# Side-chain substitutions in a minibinder against a MarR family regulator

The target was a bacterial MarR family transcriptional regulator.

Target sequence: MDATKRQITKIAREVNKLTLHTMRESGIGTGEFDLIHLVRHEPGISQKEISCRLNMDKGAVARRVASLEQKGYLIRRGNPADGRSQLLYATDKADTLKNSKASVEAAFYEWLIEELPEQEKADFLQILELLYLRSKTESRNGFPHVTKRLKDEGGRAEHPGPETLSGGEED

Starting minibinder sequence: MTINERKAQKALEKAKREGKVSGGVEPFFYLQIDDHQAYLLLDNGQILQIIYNDDGDILDVYPIN

Here is the predicted structure of the unmutated complex.
């Protein structure tokens, strides 16, 4: 029986749920986010360039840009090199969507452990670092110990079929 | 549709064919984790985990809430 009860995996999954929750609260779906993300990384990109980069037809780009401009995420400027095209820029509001994976994780884990007594918190963090370094060494060397253990246990499921992986939502 | 929107639709269609979600839901947000995992938030609040093989094909999709 796995003494960890998959809790490391399950806690990491909760962090991803937090990211999804914040995106739901923003009201920005996948296509809107992809477009905002591109403009944030390439200020001054044209709608034609967006159409090519995101594999979207010109009309769909125009409608999504107009919607995002109305919502305050994008602004447009005239193109000095081509008066018929528009250059796009992300606004400060778009920055509210940029929380990095690392910062979301930090916020979650800092909150998660903050009510532990100080000695228990220190002991946990020390053990966590030990386990992290052991796992990093194992992977760097091609997982020699874990693969041997799997082989010795007679585990005959080589690669579980897609349906067998569905057990990920529970024990 | 963007590439991520297409990935979301493919995952949802697989989940619907397997009876894991209702037919009336639509994708809301696709979150790629790494080359082998993603999450899809549906408009009803349900969350699917998606597992990919090395070629980018969907191995599995299942609810996690």
């Amino acid at each position: 029986m796995d003494a960890t009860k998959r809790q490391i995996t399950k806690i990491a999954r909760e962090v991803n749920k937090l990211t999804l929750h914040t995106m739901r609260e923003s009201g920005i779906g996948t296509g809107e986010f992809d477009l905002i993300h591109l403009v944030r990384h390439e200020p001054g990109i044209s709608q034609k360039e967006i159409s090519c980069r995101l594999n979207m037809d010109k009309g769909a780009v125009a409608r999504r840009v107009a919607s995002l401009e109305q919502k305050g995420y994008l602004i447009r400027r005239g193109n000095p090199a081509d008066g018929r095209s528009q250059l796009l820029y992300a606004t400060d509001k778009a920055d509210t969507l940029k929380n990095s994976k690392a910062s979301v994780e930090a916020a979650f884990y800092e909150w998660l452990i903050e009510e532990l007594p100080e000695q228990e918190k220190a002991d946990f963090l020390q053990i966590l670092e030990l386990l992290y370094l052991r796992s990093k060494t194992e992977s760097r060397n091609g997982f020699p110990h874990v693969t041997k253990r799997l082989k010795d246990e007679g585990g005959r499921a080589e690669h579980p079929g897609p349906e067998t992986l569905s057990g990920g939502e529970e024990d | 549709m963007t590439i991520n929107e297409r990935k979301a639709q493919k995952a949802l269609e697989k989940a619907k064919r397997e009876g894991k979600v209702s037919g009336g839901v639509e994708p809301f947000f696709y979150l790629q984790i790494d080359d082998h995992q993603a999450y899809l938030l549906l408009d009803n609040g349900q969350i699917l985990q998606i597992i990919y093989n090395d070629d980018g094909d969907i191995l599995d999709v299942y609810p996690i809430n």

All structures and effects on binding described here were computed, not measured, and reflect how a structure prediction model rated each interface.

## 1. Positions 36 and 65

His36→Asn + Asn65→Asp was predicted to strengthen binding, and the variant became the baseline. Neither of the original loop residues touched the target consistently, nor did Asn36. Asp65, at the binder's C-terminus, gained a backbone hydrogen bond to target Lys17 and rested against target Asp171. This attachment may have outweighed the loss of packing by binder Asp60 and Tyr62 on target Ser166.

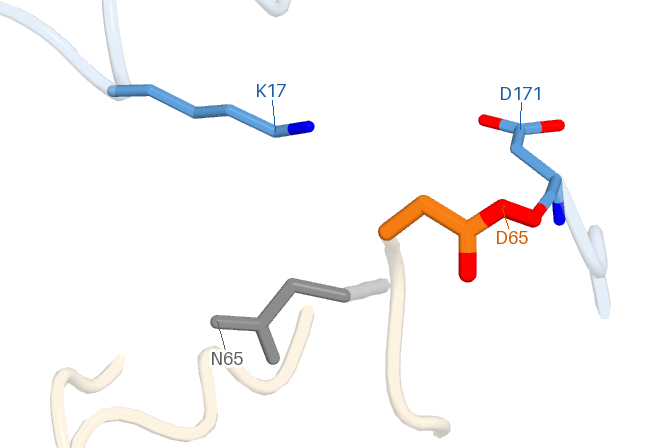
Asn65→Asp beside target Lys17 and Asp171, with the old side chain gray, the new one orange and target residues blue. The close-ups each come from a single predicted structure, whose polar contacts are dashed; the text goes by what most predictions agree on, which may be fewer bonds.

## 2. Positions 44 and 64

Asn44→Glu + Ile64→Glu was inferior by the score and was discarded. Before and after substitution, loop position 44 only grazed target Arg24, and loop position 64 only grazed target Arg13 and Lys17. Neither glutamate formed a salt bridge with these basic neighbors. Binder Gln49 lost its hydrogen bond to target Arg13, which may have contributed to the decline.

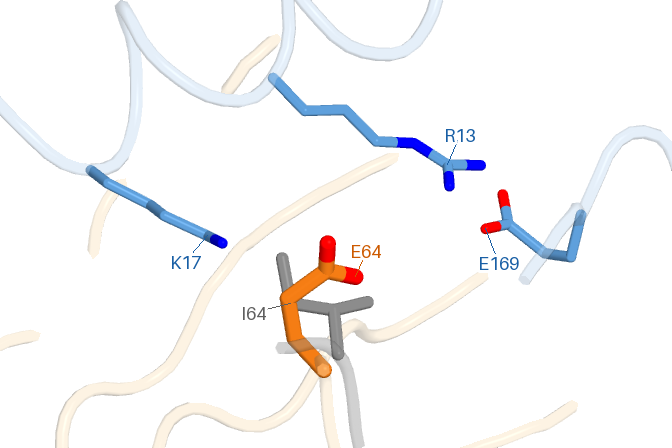
Ile64→Glu with target Arg13, Lys17 and Glu169.

## 3. Positions 39 and 51

Tyr39→Met + Ile51→Thr was predicted to stabilize the complex, and both substitutions were carried forward. On the binder's second strand, Met39 preserved the tyrosine's packing against target Asn16 and Leu20 and also reached Arg13, perhaps because a flexible chain followed the helical surface more closely. Thr51, on the third strand, brushed target Ser166, where isoleucine had made no lasting contact. Binder Leu31 gained packing on target Asn16, and binder Tyr62 replaced Gln49 as the hydrogen-bond partner of target Arg13.

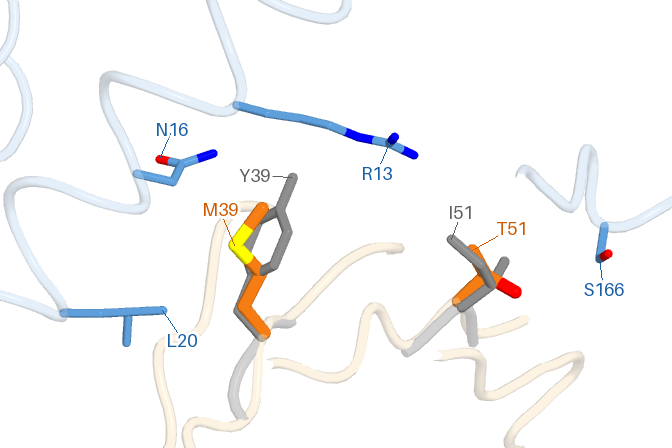
Tyr39→Met + Ile51→Thr with target Arg13, Asn16, Leu20 and Ser166.

## 4. Positions 28 and 29

Phe28→Met + Phe29→Trp was predicted to weaken binding sharply and yielded no reliable model of the complex. In the baseline, both phenylalanines lay on the binder's first strand. Phe28 covered target Arg24 and the Gly27–Ile28–Gly29 loop, and its backbone hydrogen-bonded to target Thr30. Phe29 lay against target Met23, Gly29, Thr30 and Phe33. Removing one flat ring while enlarging the other probably spoiled a close fit.

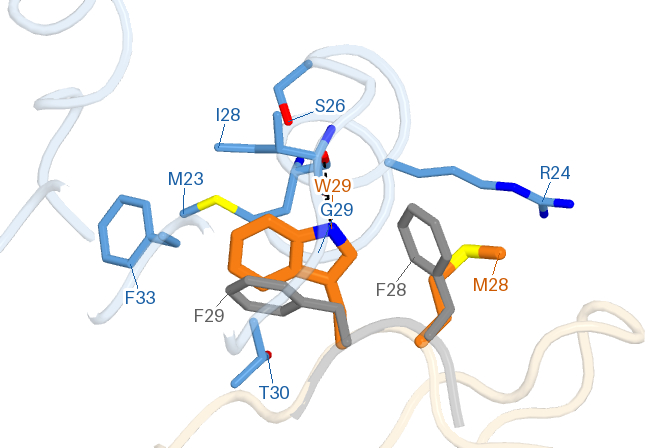
Phe28→Met + Phe29→Trp with target Met23, Arg24, Ile28, Gly29, Thr30 and Phe33.

## 5. Positions 28 and 39

With Phe28→Trp + Met39→Ala, the design was expected to be a much weaker binder. Trp28 still packed on target Arg24 and Gly27, but lost Ile28, Gly29 and one hydrogen bond to Thr30. Ala39 scarcely reached target Leu20 and gave up methionine's other contacts. Binder Phe29 gained packing on target Leu20, apparently too little to offset a bulkier ring at one site and a truncated side chain at the other.

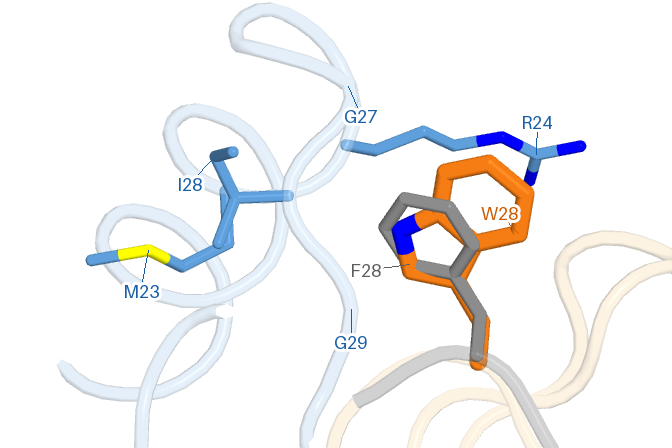
Phe28→Trp with target Met23, Arg24 and Gly27 to Gly29.

## 6. Positions 28 and 60

Phe28→Ala + Asp60→Asn was far inferior by the score. Ala28 only skimmed target Ile28, Gly29 and Thr30, and the hydrogen bonds at this position disappeared, although binder Tyr30 gained packing on target Thr30. On the fourth strand, Asp60's packing against target Ser166 faded to a light touch. Loss of the ring seemed the likelier cause, since it may have held the binder's backbone in position.

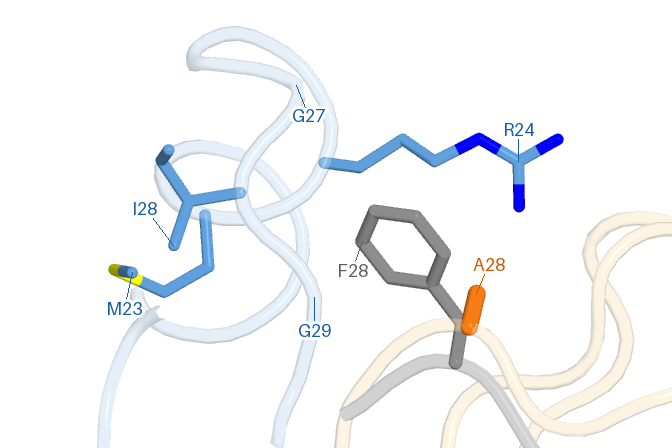
Phe28→Ala with target Met23, Arg24 and Gly27 to Gly29.

## 7. Positions 5 and 28

Glu5→Asp + Phe28→Ile was predicted to destabilize the complex severely, leaving its arrangement uncertain. Glu5, on the binder's helix, had packed against target Thr30 and Gly31 and formed a salt bridge with target Arg64. Aspartate kept the charge with less reach, while isoleucine offered a branched surface in place of a flat one. Either could have loosened the hold around target Thr30.

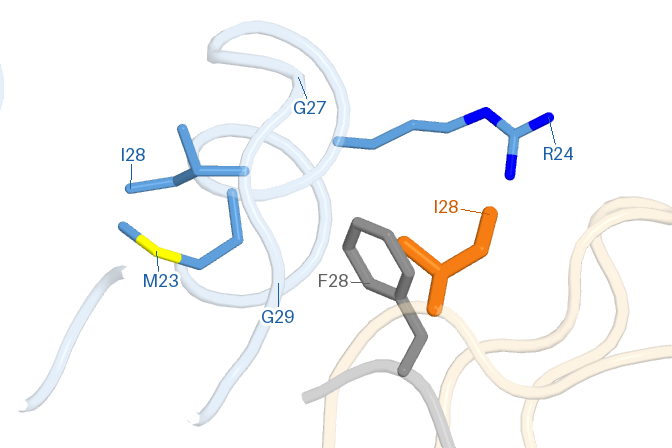
Phe28→Ile with target Met23, Arg24 and Gly27 to Gly29.

## 8. Positions 33 and 41

Ile33→Glu + Leu41→Val was predicted to diminish binding greatly, and the binder could not be placed with confidence. Ile33, on the first strand, had rested on target Asn16, while Leu41, on the second, spanned target Leu20 and Arg24. Adding a charge and shortening a hydrophobic side chain plausibly impaired the sheet's packing against this target helix.

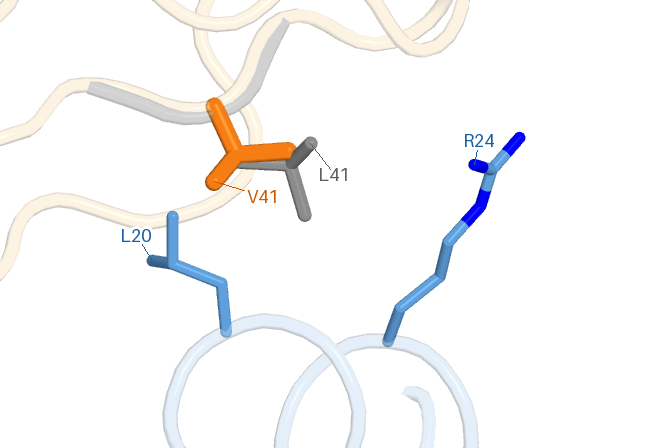
Leu41→Val, laid onto the baseline pose, with target Leu20 and Arg24.

## 9. Positions 5 and 28

The score placed Glu5→Met + Phe28→Tyr far below the baseline. Uncharged Met5 kept contact with target Thr30 but lost Gly31 and the salt bridge to Arg64. Tyr28 retained most of phenylalanine's contacts, losing target Gly27 and one hydrogen bond to Thr30. Elsewhere, binder Asn4 stopped packing on target Asp34, and binder Phe29 picked up target Leu20. The cost of the added hydroxyl could not be separated from that of the missing charge.

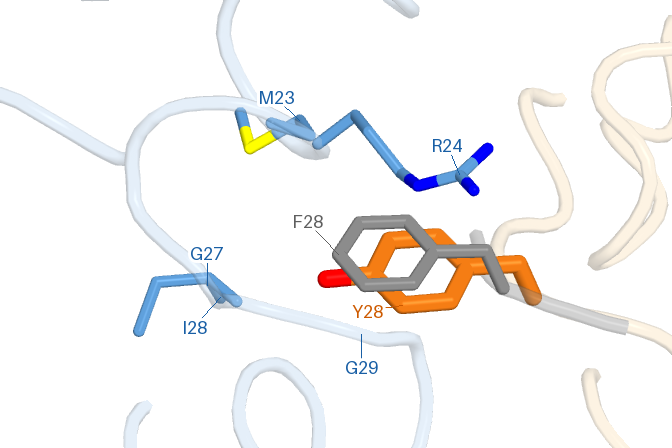
Phe28→Tyr with target Met23, Arg24 and Gly27 to Gly29.

## 10. Positions 29 and 62

Phe29→His + Tyr62→Arg was expected to give a far weaker binder, and no dependable pose emerged. Histidine put a smaller, polar ring where phenylalanine had met the hydrophobic target residues Met23 and Phe33. On the fourth strand, Tyr62 had hydrogen-bonded to target Arg13 and packed on target Gly168, so an arginine there risked repulsion from Arg13.

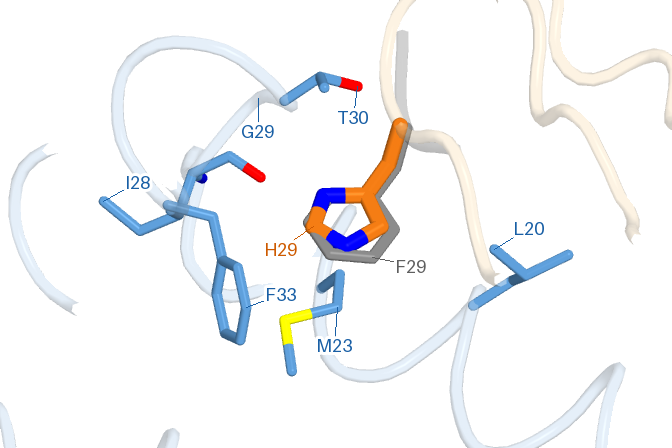
Phe29→His with target Leu20, Met23, Gly29, Thr30 and Phe33.

## 11. Positions 5 and 62

Glu5→Asp + Tyr62→Glu was predicted to weaken binding markedly. Asp5 kept the salt bridge to target Arg64 but no longer packed on Thr30 and Gly31. Glu62 hardly contacted target Arg13, despite its complementary charge, and lost both of tyrosine's interactions. Binder Asn4 also lost packing on target Asp34, and binder Phe28 lost a hydrogen bond to target Thr30. Suitable charge apparently could not replace suitable length and shape.

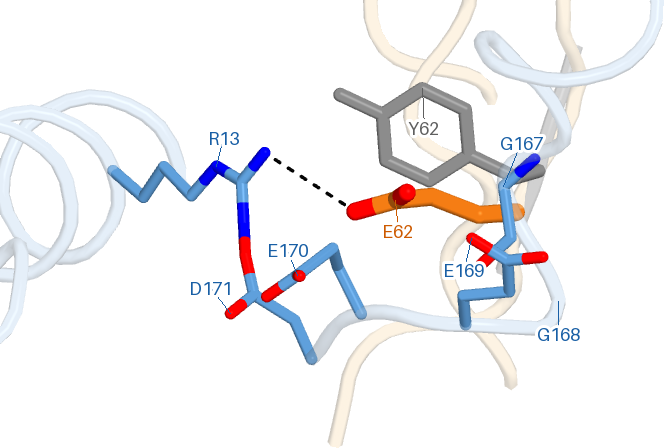
Tyr62→Glu with target Arg13 and Gly167 to Asp171.

## 12. Positions 45 and 64

Gly45→Asp + Ile64→Val was predicted to boost binding and was adopted as the baseline. Gly45, on the third strand, had made only marginal contact with target Arg24, whereas Asp45 formed a salt bridge with it. Val64 maintained the packing on target Arg13 that isoleucine had by then acquired. The new charge pair was the more plausible source of the gain, although it was not tested alone.

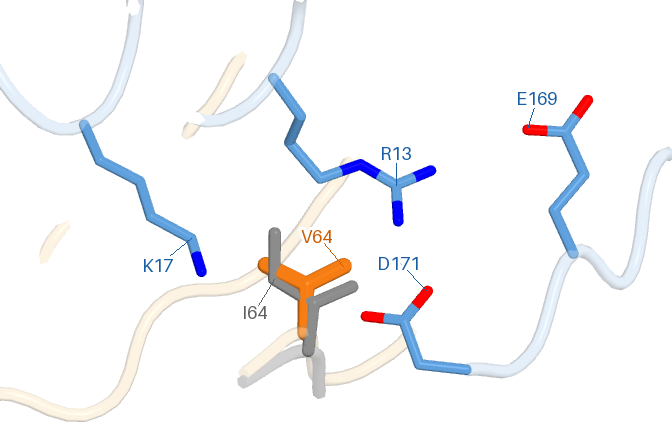
Ile64→Val with target Arg13, Lys17, Glu169 and Asp171.

## 13. Positions 30 and 31

Tyr30→Ala + Leu31→Ala was predicted to destabilize the complex greatly, with no convincing bound structure. On the first strand, Tyr30 had made a backbone hydrogen bond to target Thr30, and Leu31 had packed against target Asn16, Thr19 and Leu20. Alanine probably left a gap at position 31, and two such residues may also have made the strand less stable.

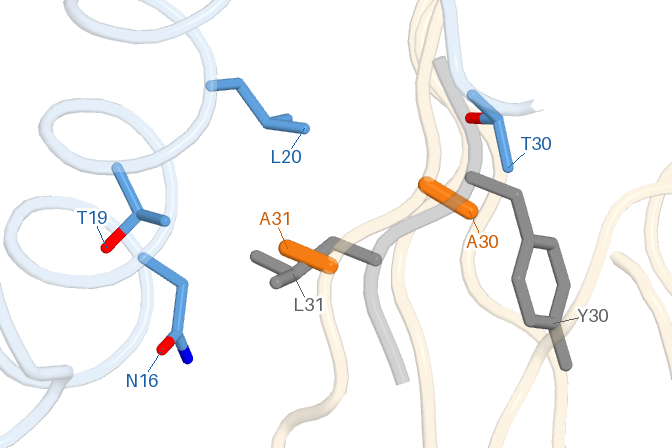
Tyr30→Ala + Leu31→Ala with target Asn16, Thr19, Leu20 and Thr30.

## 14. Positions 43 and 49

Asp43→Trp + Gln49→Trp proved far inferior by the score, and its docking was unresolved. Loop residue Asp43 had made a backbone hydrogen bond to target Arg24, while Gln49, on the third strand, lay just within reach of target Arg13. Two bulky rings may have crowded these polar sites, and the substitution at 43 also removed a negative charge near the arginine.

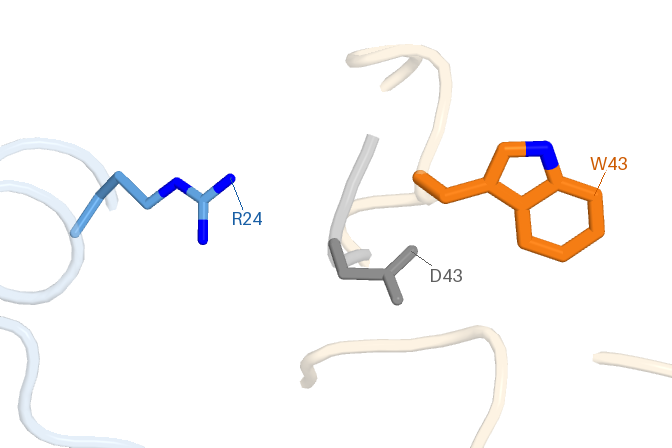
Asp43→Trp, laid onto the baseline pose, with target Arg24.

## 15. Positions 5 and 47

Binding was predicted to diminish steeply with Glu5→Tyr + Ile47→Met, for which no trustworthy complex was obtained. Tyrosine could not reproduce glutamate's salt bridge to target Arg64. Ile47, on the third strand, had packed on target Lys17 and Leu20. Methionine kept its hydrophobic character but lacked the branching that favors a strand, which may have added to the loss.

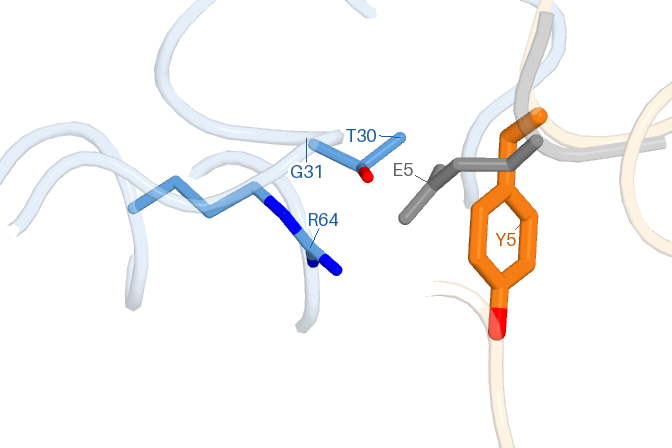
Glu5→Tyr with target Thr30, Gly31 and Arg64.

## 16. Positions 4 and 45

Asn4→Pro + Asp45→Lys was predicted to weaken binding substantially. In the binder's helix, Asn4 had hydrogen-bonded to and packed on target Asp34, whereas Pro4 touched Thr30 instead. Lys45 packed on target Arg24 but replaced the salt bridge with neighboring like charges. Hydrogen bonds from binder Phe28 to target Thr30 and from binder Asp43 to target Arg24 were lost, as was binder Tyr62's packing on target Glu169. The result was consistent with a preference for an acid at position 45.

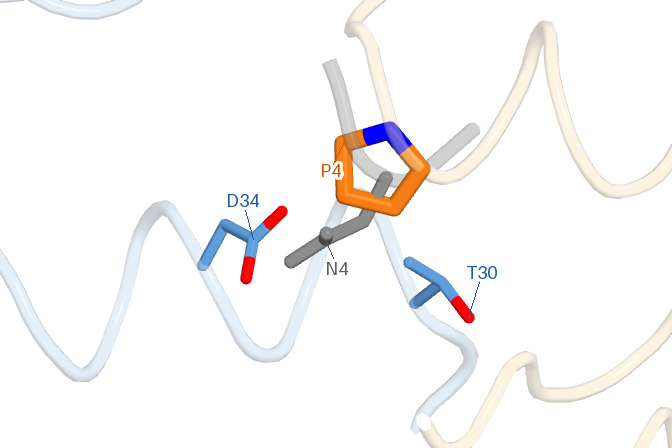
Asn4→Pro with target Thr30 and Asp34.

## 17. Positions 49 and 60

Gln49→Lys + Asp60→Gln was expected to be a weaker binder than the baseline. Lys49 brought a positive charge close to target Arg13, and Gln60 lost aspartate's faint contacts with target Ser166 and Gly168. Repulsion was a plausible cause, and the peripheral placement of both residues may have limited the penalty.

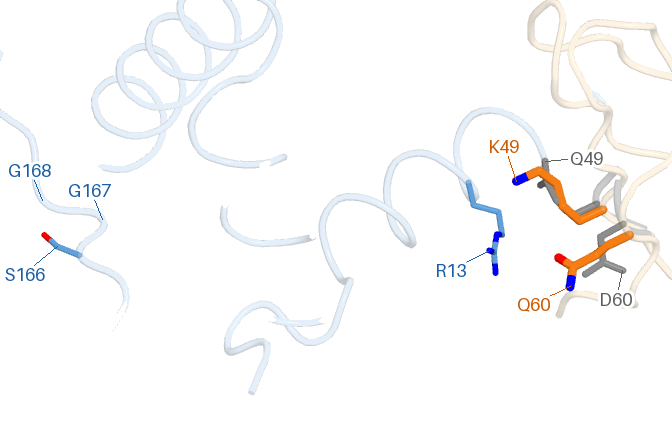
Gln49→Lys + Asp60→Gln with target Arg13 and Ser166 to Gly168.

## 18. Positions 5 and 41

For Glu5→His + Leu41→Phe, the complex was predicted to be strongly destabilized, and its geometry was left in doubt. Histidine lacked the negative charge that had paired with target Arg64. Phenylalanine may have been too large for the space leucine occupied against target Leu20 and Arg24.

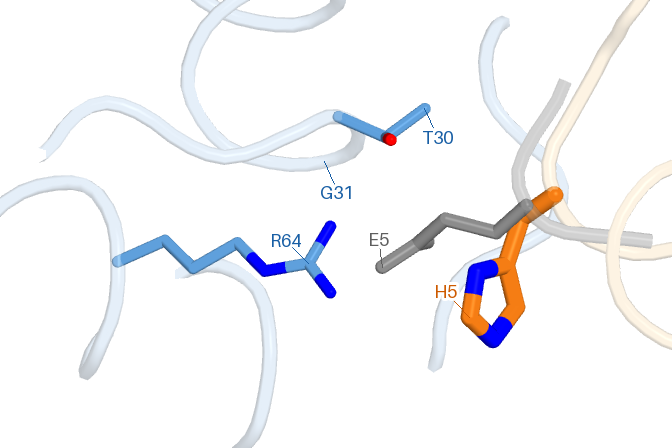
Glu5→His, laid onto the baseline pose, with target Thr30, Gly31 and Arg64.

## 19. Positions 4 and 41

Asn4→Glu + Leu41→Val scored as greatly inferior to the baseline. Glu4 exchanged a hydrogen bond to target Asp34 for a presumably repulsive pairing of acids. The shorter Val41 still touched target Leu20 but no longer reached Arg24. Binder Thr2 also lost its packing on target Leu54, and binder Phe28 lost a hydrogen bond to target Thr30, suggesting that the disturbance spread.

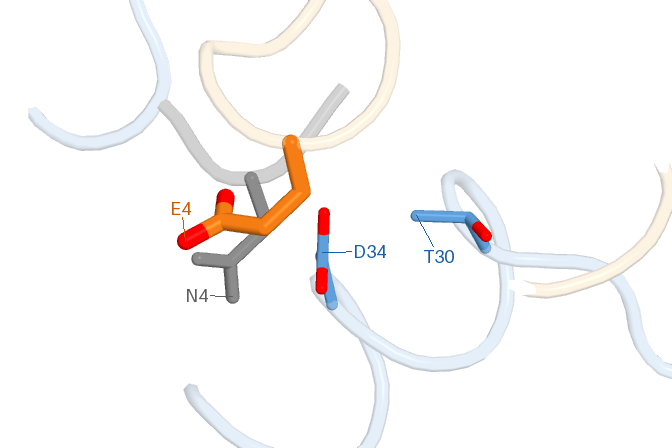
Asn4→Glu with target Thr30 and Asp34.

## The best design and what the predictions favored

Variant 12 was the best overall, carrying His36→Asn + Tyr39→Met + Gly45→Asp + Ile51→Thr + Ile64→Val + Asn65→Asp. It was far superior to the starting design by the score, and its interface was modelled with confidence.

Final sequence: MTINERKAQKALEKAKREGKVSGGVEPFFYLQIDDNQAMLLLDNDQILQITYNDDGDILDVYPVD

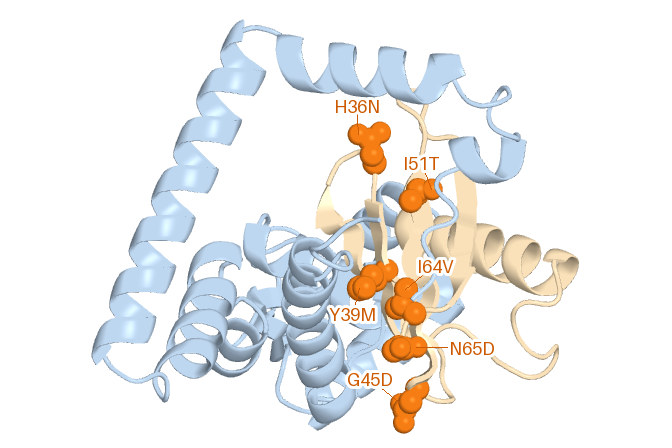
The final complex, with the target pale blue, the binder pale orange and side chains that differ from the start as orange spheres.

Because substitutions came in pairs, preferences at individual positions remained inferences. The predictions favored keeping binder Phe28 and Phe29 against the target's Met23–Phe33 segment, with backbone hydrogen bonds from positions 28 and 30 to target Thr30. Every variant that replaced either ring scored far lower, even with another aromatic residue. Along the target helix bearing Asn16 and Leu20, they favored aliphatic side chains of matching size: binder Leu31, Ile33, Met39, Leu41 and Ile47.

Around this core, the predictions favored binder Glu5 for both charge and reach toward target Arg64, Thr2 and Asn4 as hydrogen-bond partners of target Asp34, and Asp43 and Asp45 beside target Arg24. Near the binder's C-terminus, they supported Tyr62 against the target's tail, Val64 on target Arg13 and Asp65 by target Lys17. The changes they disfavored were shrinking or enlarging the core side chains, making them polar, adding bulky rings at the polar rim, and placing positive charge near target Arg13 or Arg24 or negative charge near target Asp34.